# Shaping a minibinder against the biotinyl-binding domain of acetyl-CoA carboxylase 1

The binder covers a methionine-rich hairpin, an exposed strand edge and neighboring loops on the biotinyl-binding domain of human acetyl-CoA carboxylase 1. This surface offers both nonpolar side chains to bury and backbone groups to hydrogen-bond with.

Target sequence: FEKENDPSVMRSPSAGKLIQYIVEDGGHVFAGQCYAEIEVMKMVMTLTAVESGCIHYVKRPGAALDPGCVLAKMQ

Starting minibinder, 89 residues: SIRYLERQIEGYEELIEFYKDLLKEAEDEGSDFEELLAKQRKFIRENPKVSPIPKEPDDKAELIPDIKMLIKFGREMLRYYRDQLRQLQ

Folding the sequences together gives this model.
Amino acid sequence: FEKENDPSVMRSPSAGKLIQYIVEDGGHVFAGQCYAEIEVMKMVMTLTAVESGCIHYVKRPGAALDPGCVLAKMQ
Amino acid sequence: SIRYLERQIEGYEELIEFYKDLLKEAEDEGSDFEELLAKQRKFIRENPKVSPIPKEPDDKAELIPDIKMLIKFGREMLRYYRDQLRQLQ
């Protein structure tokens, strides 16, 4: 996997499961804002946005996650 | 962004250091379970952007392996974010 380190792309840092999104699809987030919760090693952690913008999700709650997989894109 | 990655790295370094210190304390026979748990709750409350929320253990014997898992988790997060930072430099 050749990672494009594009700050407009929101990725999972870990394998796990997507629990829920905190911000609505298409909603605005600020850089550093919590936007999702994931399950990792049976623990719940929150993910923060890399940059500000309107967030557009590409995975649904319940999806299995791999390290680096795309969850959302910013506009 | 490099600044975002640096903040993540710093956060997980702090998480690892915290749990290494907590582990030492937990392995001390004289340490109090409720005080250890209070310290963990405080760390989680103060570091919501990096700290996961584990299931709370019932005693020190359950807490110790949980702390070891959290140290491993922190190391995996550090590896991920350091790799991302390296790709930018």
């Amino acid at each position: 996997f050749e990672k494009e380190n594009d700050p407009s792309v929101m990725r999972s840092p870990s394998a796990g499961k997507l629990i829920q999104y905190i911000v609505e699809d298409g909603g605005h987030v600020f850089a550093g804002q919590c936007y999702a919760e994931i399950e990792v090693m049976k623990m719940v952690m929150t993910l923060t946005a890399v940059e500000s913008g309107c967030i557009h999700y590409v995975k649904r709650p319940g999806a299995a996650l791999d390290p680096g997989c795309v969850l959302a894109k910013m506009q | 962004s490099i600044r975002y990655l640096e903040r993540q790295i710093e956060g997980y370094e702090e998480l690892i250091e915290f749990y290494k210190d907590l582990l030492k304390e937990a392995e001390d026979e004289g340490s109090d379970f409720e005080e250890l748990l209070a310290k963990q709750r405080k760390f989680i409350r103060e570091n919501p952007k990096v700290s996961p929320i584990p299931k709370e253990p019932d005693d020190k014997a359950e807490l110790i392996p949980d702390i070891k898992m959290l140290i491993k988790f922190g190391r995996e997060m550090l590896r991920y974010y350091r790799d991302q930072l390296r790709q930018l430099q």

Binder helix 1 lies near target T48 and V50, and a binder loop follows the strand at target V44 and T46. Helix 3 runs from the hairpin at target M41 and M43, across target P13, to target N5.

Each step makes one or more replacements in the parent sequence, meaning the best design so far. All structures and outcomes here are computed predictions, and none is a laboratory measurement.

## Helix 1 and the proline patch

Step 1 makes Q8->M in helix 1, where the glutamine only grazes target T48. Predicted affinity is lower, and the parent sequence stands. The methionine finds no stable partner, while binder Y4 and K49 lose their hydrogen bonds to target T48 and G32. The cost may therefore be indirect, arising from disturbed neighbors.

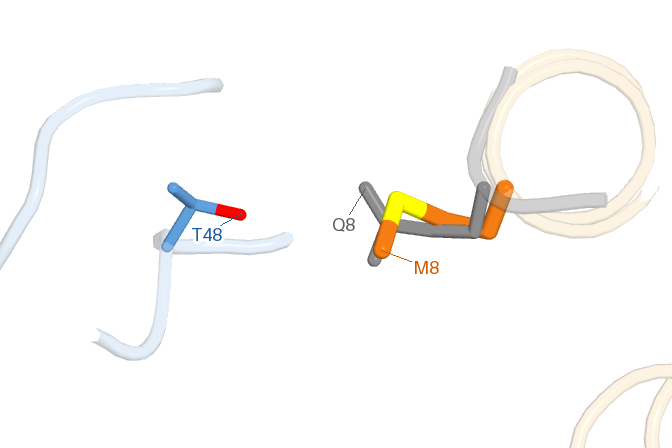
Q8->M near target T48, with the old side chain in gray, the new one in orange and target residues in blue. These views use one predicted model apiece and draw its polar contacts as dashes; the text goes by what most predictions agree on, which may be fewer bonds.

Step 2, Y80->T, replaces a helix 3 ring that rests against target P13 and G68. It is predicted to diminish binding sharply and is dropped. Threonine makes no lasting contact, and binder Y81 also leaves target P13. Aromatic faces stack well on proline, and threonine is probably too short to substitute.

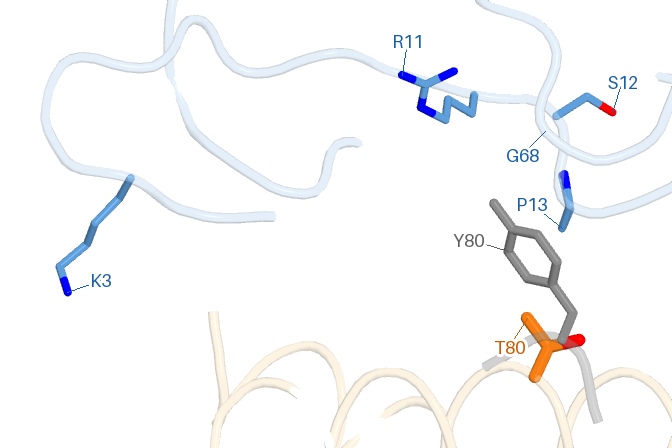
Y80->T beside target R11, P13 and G68.

## The strand edge and the methionine hairpin

Step 3 combines K49->A, M69->E, E76->R and Q84->E. Loop residue K49 hydrogen-bonds to the target G32 backbone and leans on target T48. In helix 3, M69 covers target M41 and M43, E76 brushes target M41, and the Q84 backbone bonds to target N5.

The set is computed to be strongly unfavorable and is discarded. All the new residues make only glancing contact. Putting a charge against methionines and shortening the lysine are both plausible costs, but this step cannot separate them.

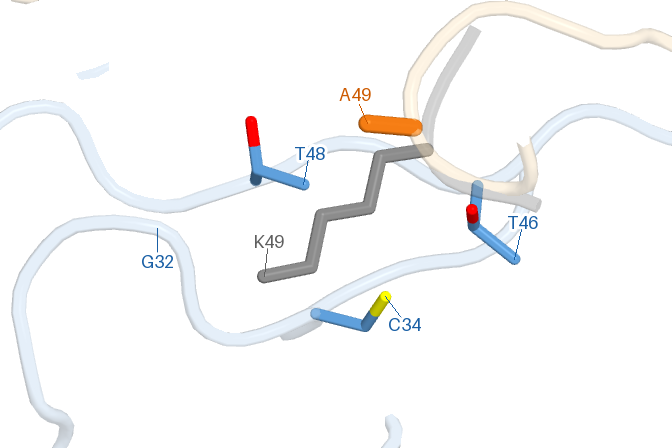
K49->A with target G32, C34, T46 and T48.

Step 4 makes Y4->F, K49->L, P54->V and Q84->H. In helix 1, Y4 hydrogen-bonds to the backbone and side chain of target T48 and touches target V50. Loop residue P54 meets target M43, while binder K49 and Q84 bond to target G32 and N5.

Predicted affinity is far lower, so none is kept. The binder cannot be placed reliably, leaving its new contacts unknown. Phenylalanine and leucine lack the hydrogen-bonding tips of the residues they replace, which may contribute.

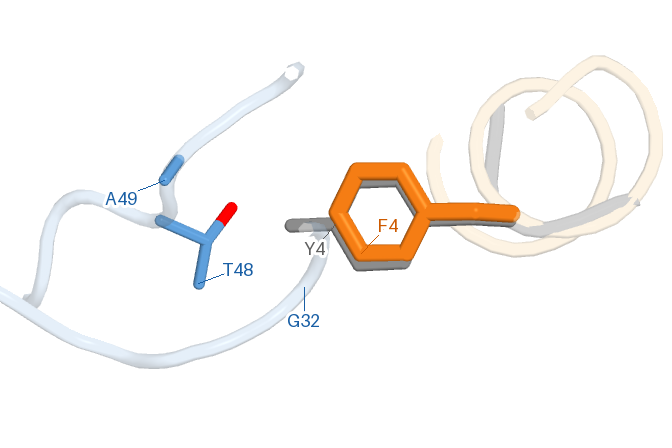
Y4->F near target G32, T48 and A49, with the old binder laid onto the new pose.

In step 5, F73->V changes the helix 3 residue nestled among target V40, M41, M43 and M45. Predicted binding is about the same, and the parent sequence keeps phenylalanine. Valine retains these partners except target M45, which binder Y12 picks up, and binder K72 and M77 reach target M41 and V40. A smaller nonpolar residue seems tolerable because its neighbors compensate.

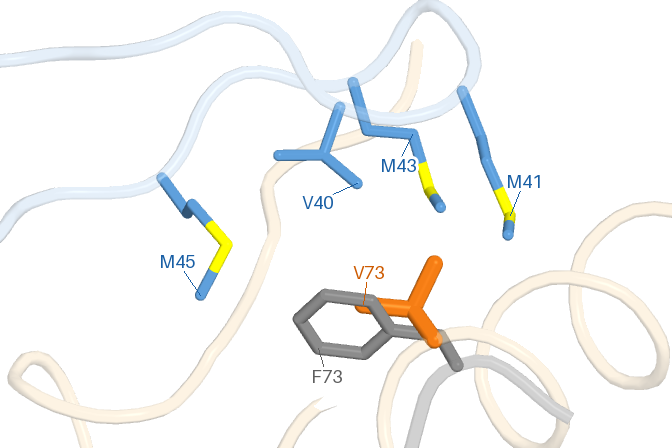
F73->V among target V40, M41, M43 and M45.

Step 6 brings I53->T, L70->H, M77->L and Q84->E. In the loop, I53 pairs backbone to backbone with target V44. In helix 3, L70 touches target M43, M77 covers target P13 and S14, and Q84 bonds to target N5.

Expected affinity hardly moves, and the set is not adopted. Threonine preserves the backbone pairing, which needs no particular side chain. Histidine still meets target M43, leucine holds target P13, and glutamate adds a bond to target N5. Binder Y4 loses its bonds to target T48, so gains and losses may cancel.

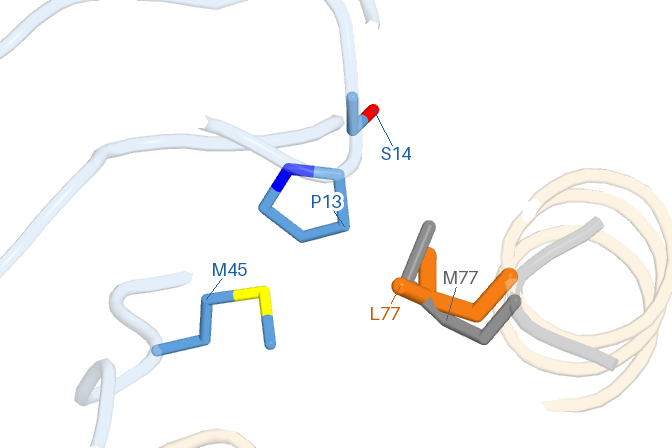
M77->L with target P13, S14 and M45.

## Helix 3 and the target's N-terminal loop

Step 7 tries E76->I, at a position that skims target M41. The replacement is computed to be roughly neutral and is left behind. Isoleucine only brushes target P13, S14 and M41, suggesting that it sits too far out to bury much surface.

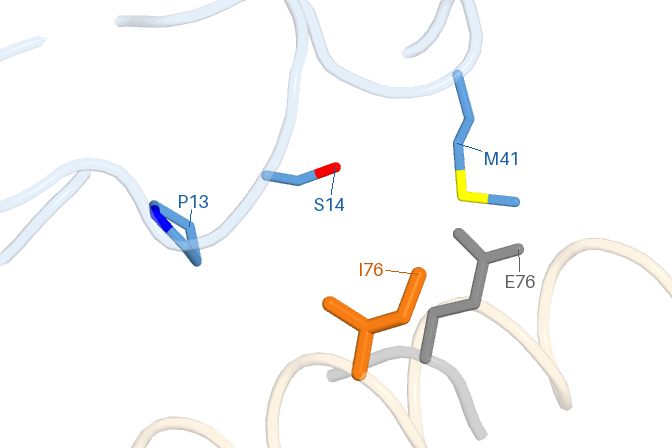
E76->I near target P13, S14 and M41.

Step 8 combines L5->Y, S51->T, Y80->W and Q84->R. Neither L5 in helix 1 nor S51 in the loop has a consistent partner. Binder Y80 lies on target P13 and G68, and the Q84 backbone bonds to target N5.

Together they are predicted to boost binding slightly, and all enter the parent sequence. The new tyrosine and arginine both press against target N5 and hydrogen-bond to it, and the tyrosine also reaches target V50. Tryptophan extends the old ring's coverage to target R11, while threonine stays unengaged. The asparagine's amide can both donate and accept hydrogen bonds, which suits its new partners. However, binder R84 sits near the like charge of target R11, and binder Y81 loosens from target P13, perhaps limiting the gain. No single replacement can be credited.

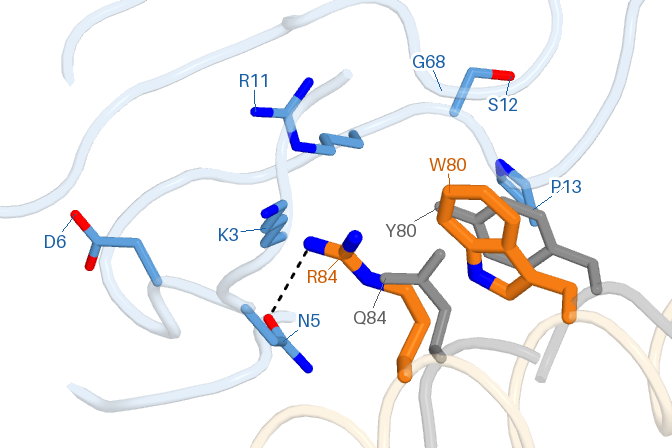
Y80->W and Q84->R with target N5, R11, P13 and G68.

## The rim of the interface

Step 9 makes V50->A in the binder loop, where valine has no regular contact with the target. Predicted affinity is essentially unchanged, and the parent sequence stays. Alanine is likewise unengaged. Elsewhere, binder Q87 gains target K3, while binder K49 releases target G32 and T48.

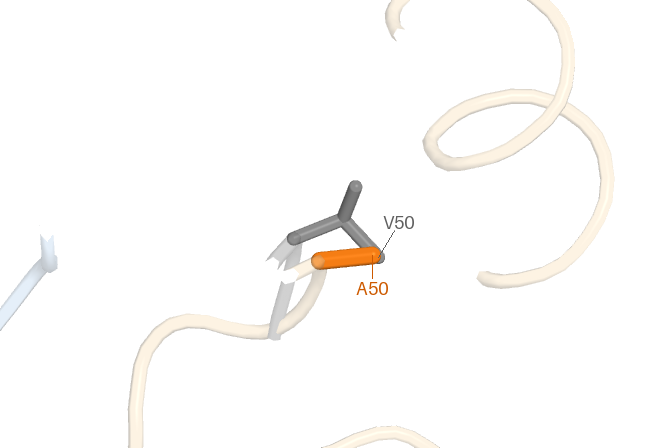
Binder V50->A, with no target residue close enough to draw.

Step 10 is E76->N, at a helix 3 position that now has no steady partner. It is expected to enhance affinity slightly and is carried forward. Asparagine finds no partner either, and binder Y5 loses its packing against target N5. The contacts do not explain this small gain.

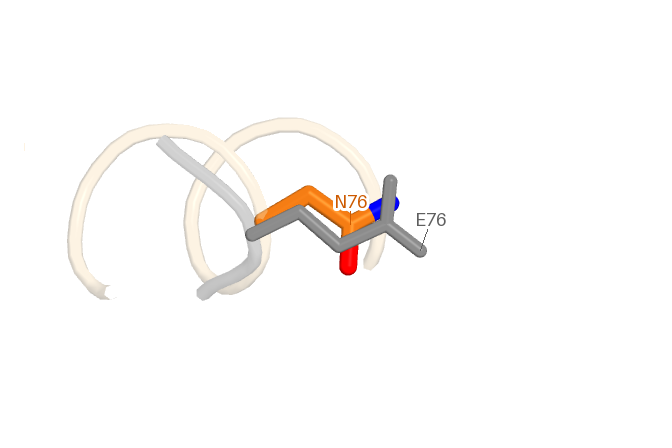
E76->N, with no target residue close enough to draw.

## The binder loop and its flanking helices

Step 11 alters the loop with K49->T, P52->K and P54->L. The lysine engages target G32 and T48, and both prolines rest on target M43.

This is predicted to diminish binding and is not kept. The binder shifts, and its T49, K52 and L54 form backbone bonds with target T46, V44 and K42, respectively. Meanwhile, binder I53 loses its pairing with target V44, and binder Y5 loses target N5 and V50. The new strand pairing apparently fails to repay what the shift disrupts, and removing prolines may also make the loop costlier to order.

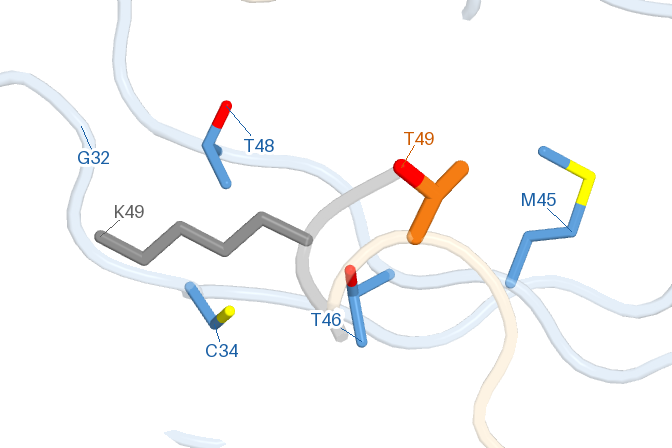
K49->T with target G32, C34, T46 and T48.

Step 12 makes Y4->E, M69->E and M77->Q. Binder Y4 bonds to target T48 and lies along target A49 and V50. Binder M69 covers target M41 and M43, and binder M77 touches target P13 and M45.

Predicted affinity is much lower, and the parent sequence is retained. Binder E4 touches target G32 and V50 but lacks the bonds to target T48, and binder E69 only skims the hairpin. The glutamine trades nonpolar packing for a bond to the target P13 backbone. These polar residues probably pay more to shed water than they recover in contacts.

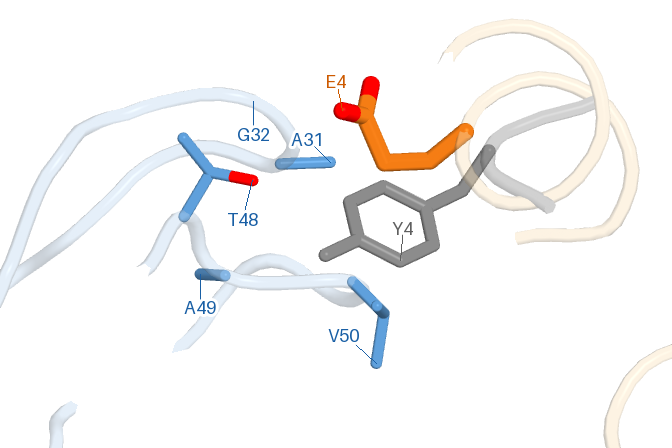
Y4->E with target G32, T48, A49 and V50.

Step 13 joins Y4->D, W80->V and L85->Q. Binder Y4 holds the stretch from target T48 to V50, binder W80 spans target R11, P13 and G68, and L85 in helix 3 grazes target N5.

The combination is expected to reduce affinity greatly and is dropped. No dependable binding arrangement emerges, so new contacts cannot be assigned. Losing large rings from separate patches is a likely cause, consistent with step 2.

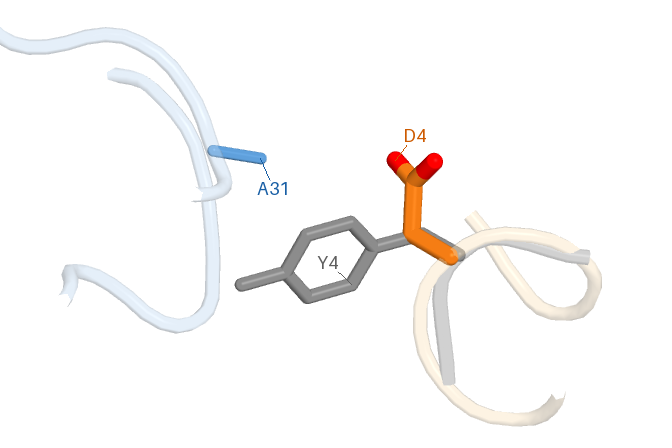
Y4->D near target A31, with the old binder laid onto the new pose.

Step 14 makes P52->F, M77->E and Y81->T. The proline contacts target M43, the methionine meets target P13 and M45, and the tyrosine lightly touches target P13.

This set is computed to be highly unfavorable and is not adopted. The binder sits in a different orientation, with phenylalanine on target M45, glutamate bonded to target S14 and threonine unengaged. Stripping nonpolar cover from target P13 may be responsible, although the loop replacement could also matter.

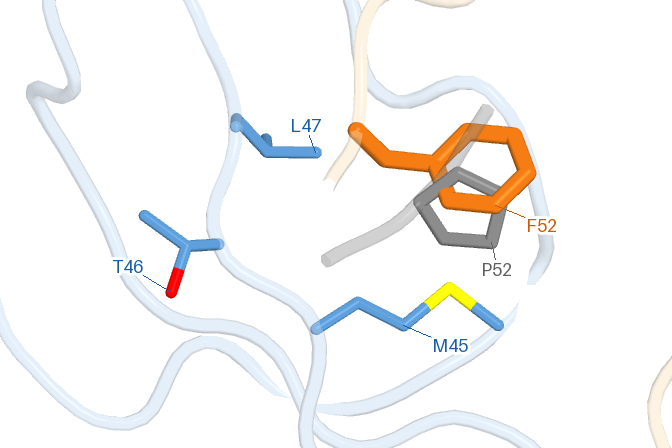
P52->F near target M45, T46 and L47, with the old binder laid onto the new pose.

## Around target P13 and T46

Step 15 combines V50->A, N76->E and M77->L. Binder V50 and N76 have no stable partners, while binder M77 lies against target P13 and M45.

Predicted affinity is higher, and this becomes the parent sequence, undoing step 10. The alanine backbone bonds to target T46, leucine keeps target P13, and glutamate stays free. Binder K49 now meets target C34, and binder F73 reaches target S14. Both V50->A and M77->L appear earlier in neutral steps, so the benefit seems to depend on the surrounding sequence.

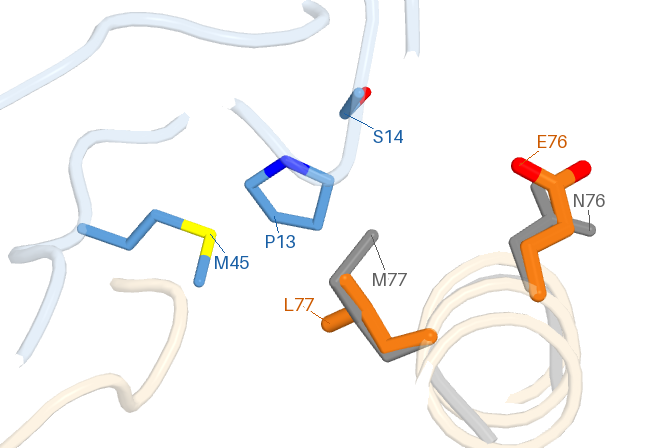
M77->L and N76->E with target P13, S14 and M45.

Step 16, Y81->V, replaces a helix 3 ring that now sits against target P13. It is expected to reduce affinity, so tyrosine stays. Valine makes no lasting contact, although binder P52 and L77 gain target M45. The shorter side chain probably leaves the target proline less well covered.

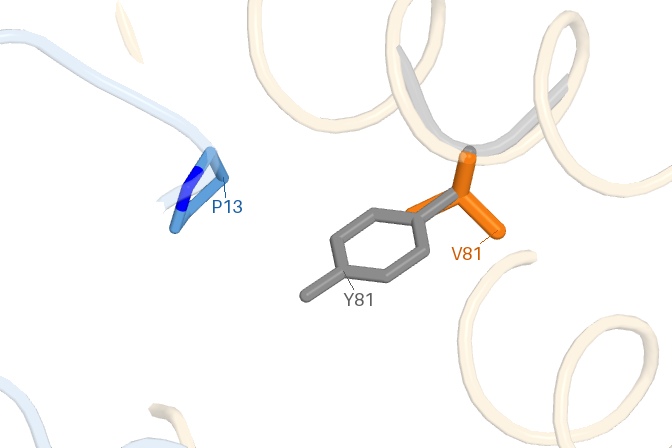
Y81->V beside target P13.

Step 17 makes A50->S, T51->F and L77->V. The alanine backbone bonds to target T46, the threonine skims target V44 and M45, and the leucine rests on target P13.

These replacements are predicted to diminish binding substantially and are discarded. Serine touches target T46 without the backbone bond, phenylalanine gains no firm contact, and valine only grazes target P13 and S14. Binder Y5 also loses its bond to target N5. A displaced loop may contribute, as may valine's short reach and poor fit in helices.

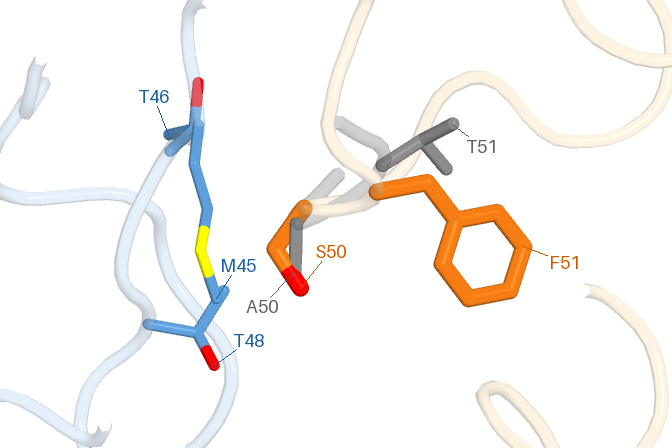
A50->S and T51->F with target M45, T46 and T48.

## The whole interface

The best design is the parent sequence from step 15: SIRYYERQIEGYEELIEFYKDLLKEAEDEGSDFEELLAKQRKFIRENPKATPIPKEPDDKAELIPDIKMLIKFGRELLRWYRDRLRQLQ

It carries L5->Y, V50->A, S51->T, M77->L, Y80->W and Q84->R. Its predicted affinity is far higher than that of the starting design, and its interface is modelled with confidence.

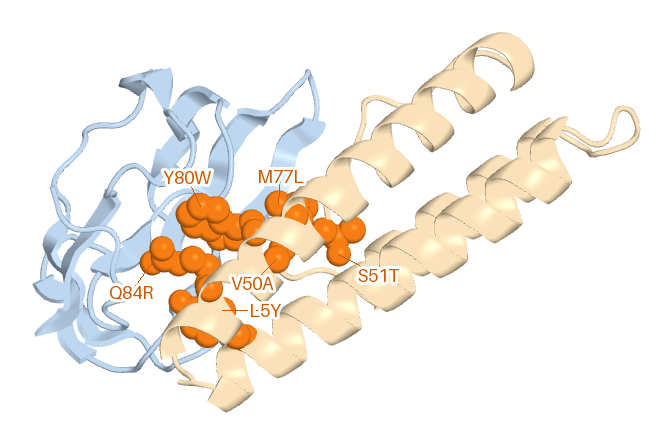
The final complex, with the target in pale blue, the binder in pale orange and side chains that differ from the start as orange spheres.

The predictions favor broad nonpolar cover over target P13, from aromatic rings at binder positions 80 and 81 and leucine or methionine at 77. They favor nonpolar residues against the methionine hairpin, supplied by binder M69, L70 and F73, though valine is tolerated at 73 and, within one combination, histidine at 70.

Along the strand edge, the favored loop offers backbone bonds from binder A50 and I53 to target T46 and V44, with binder K49 reaching target G32 and binder P52 against target M43. Tyrosines at binder positions 4 and 5 combine packing with hydrogen bonds to target T48 and N5. Binder R84, Q87 and L88 also gather around that asparagine.

The predictions argue most directly against short side chains at binder positions 80 and 81, and against methionine at 8. With less certainty, because the replacements come in groups, they also disfavor acidic residues at 4 and 69, polar residues or valine at 77, and removal of the loop prolines at 52 and 54.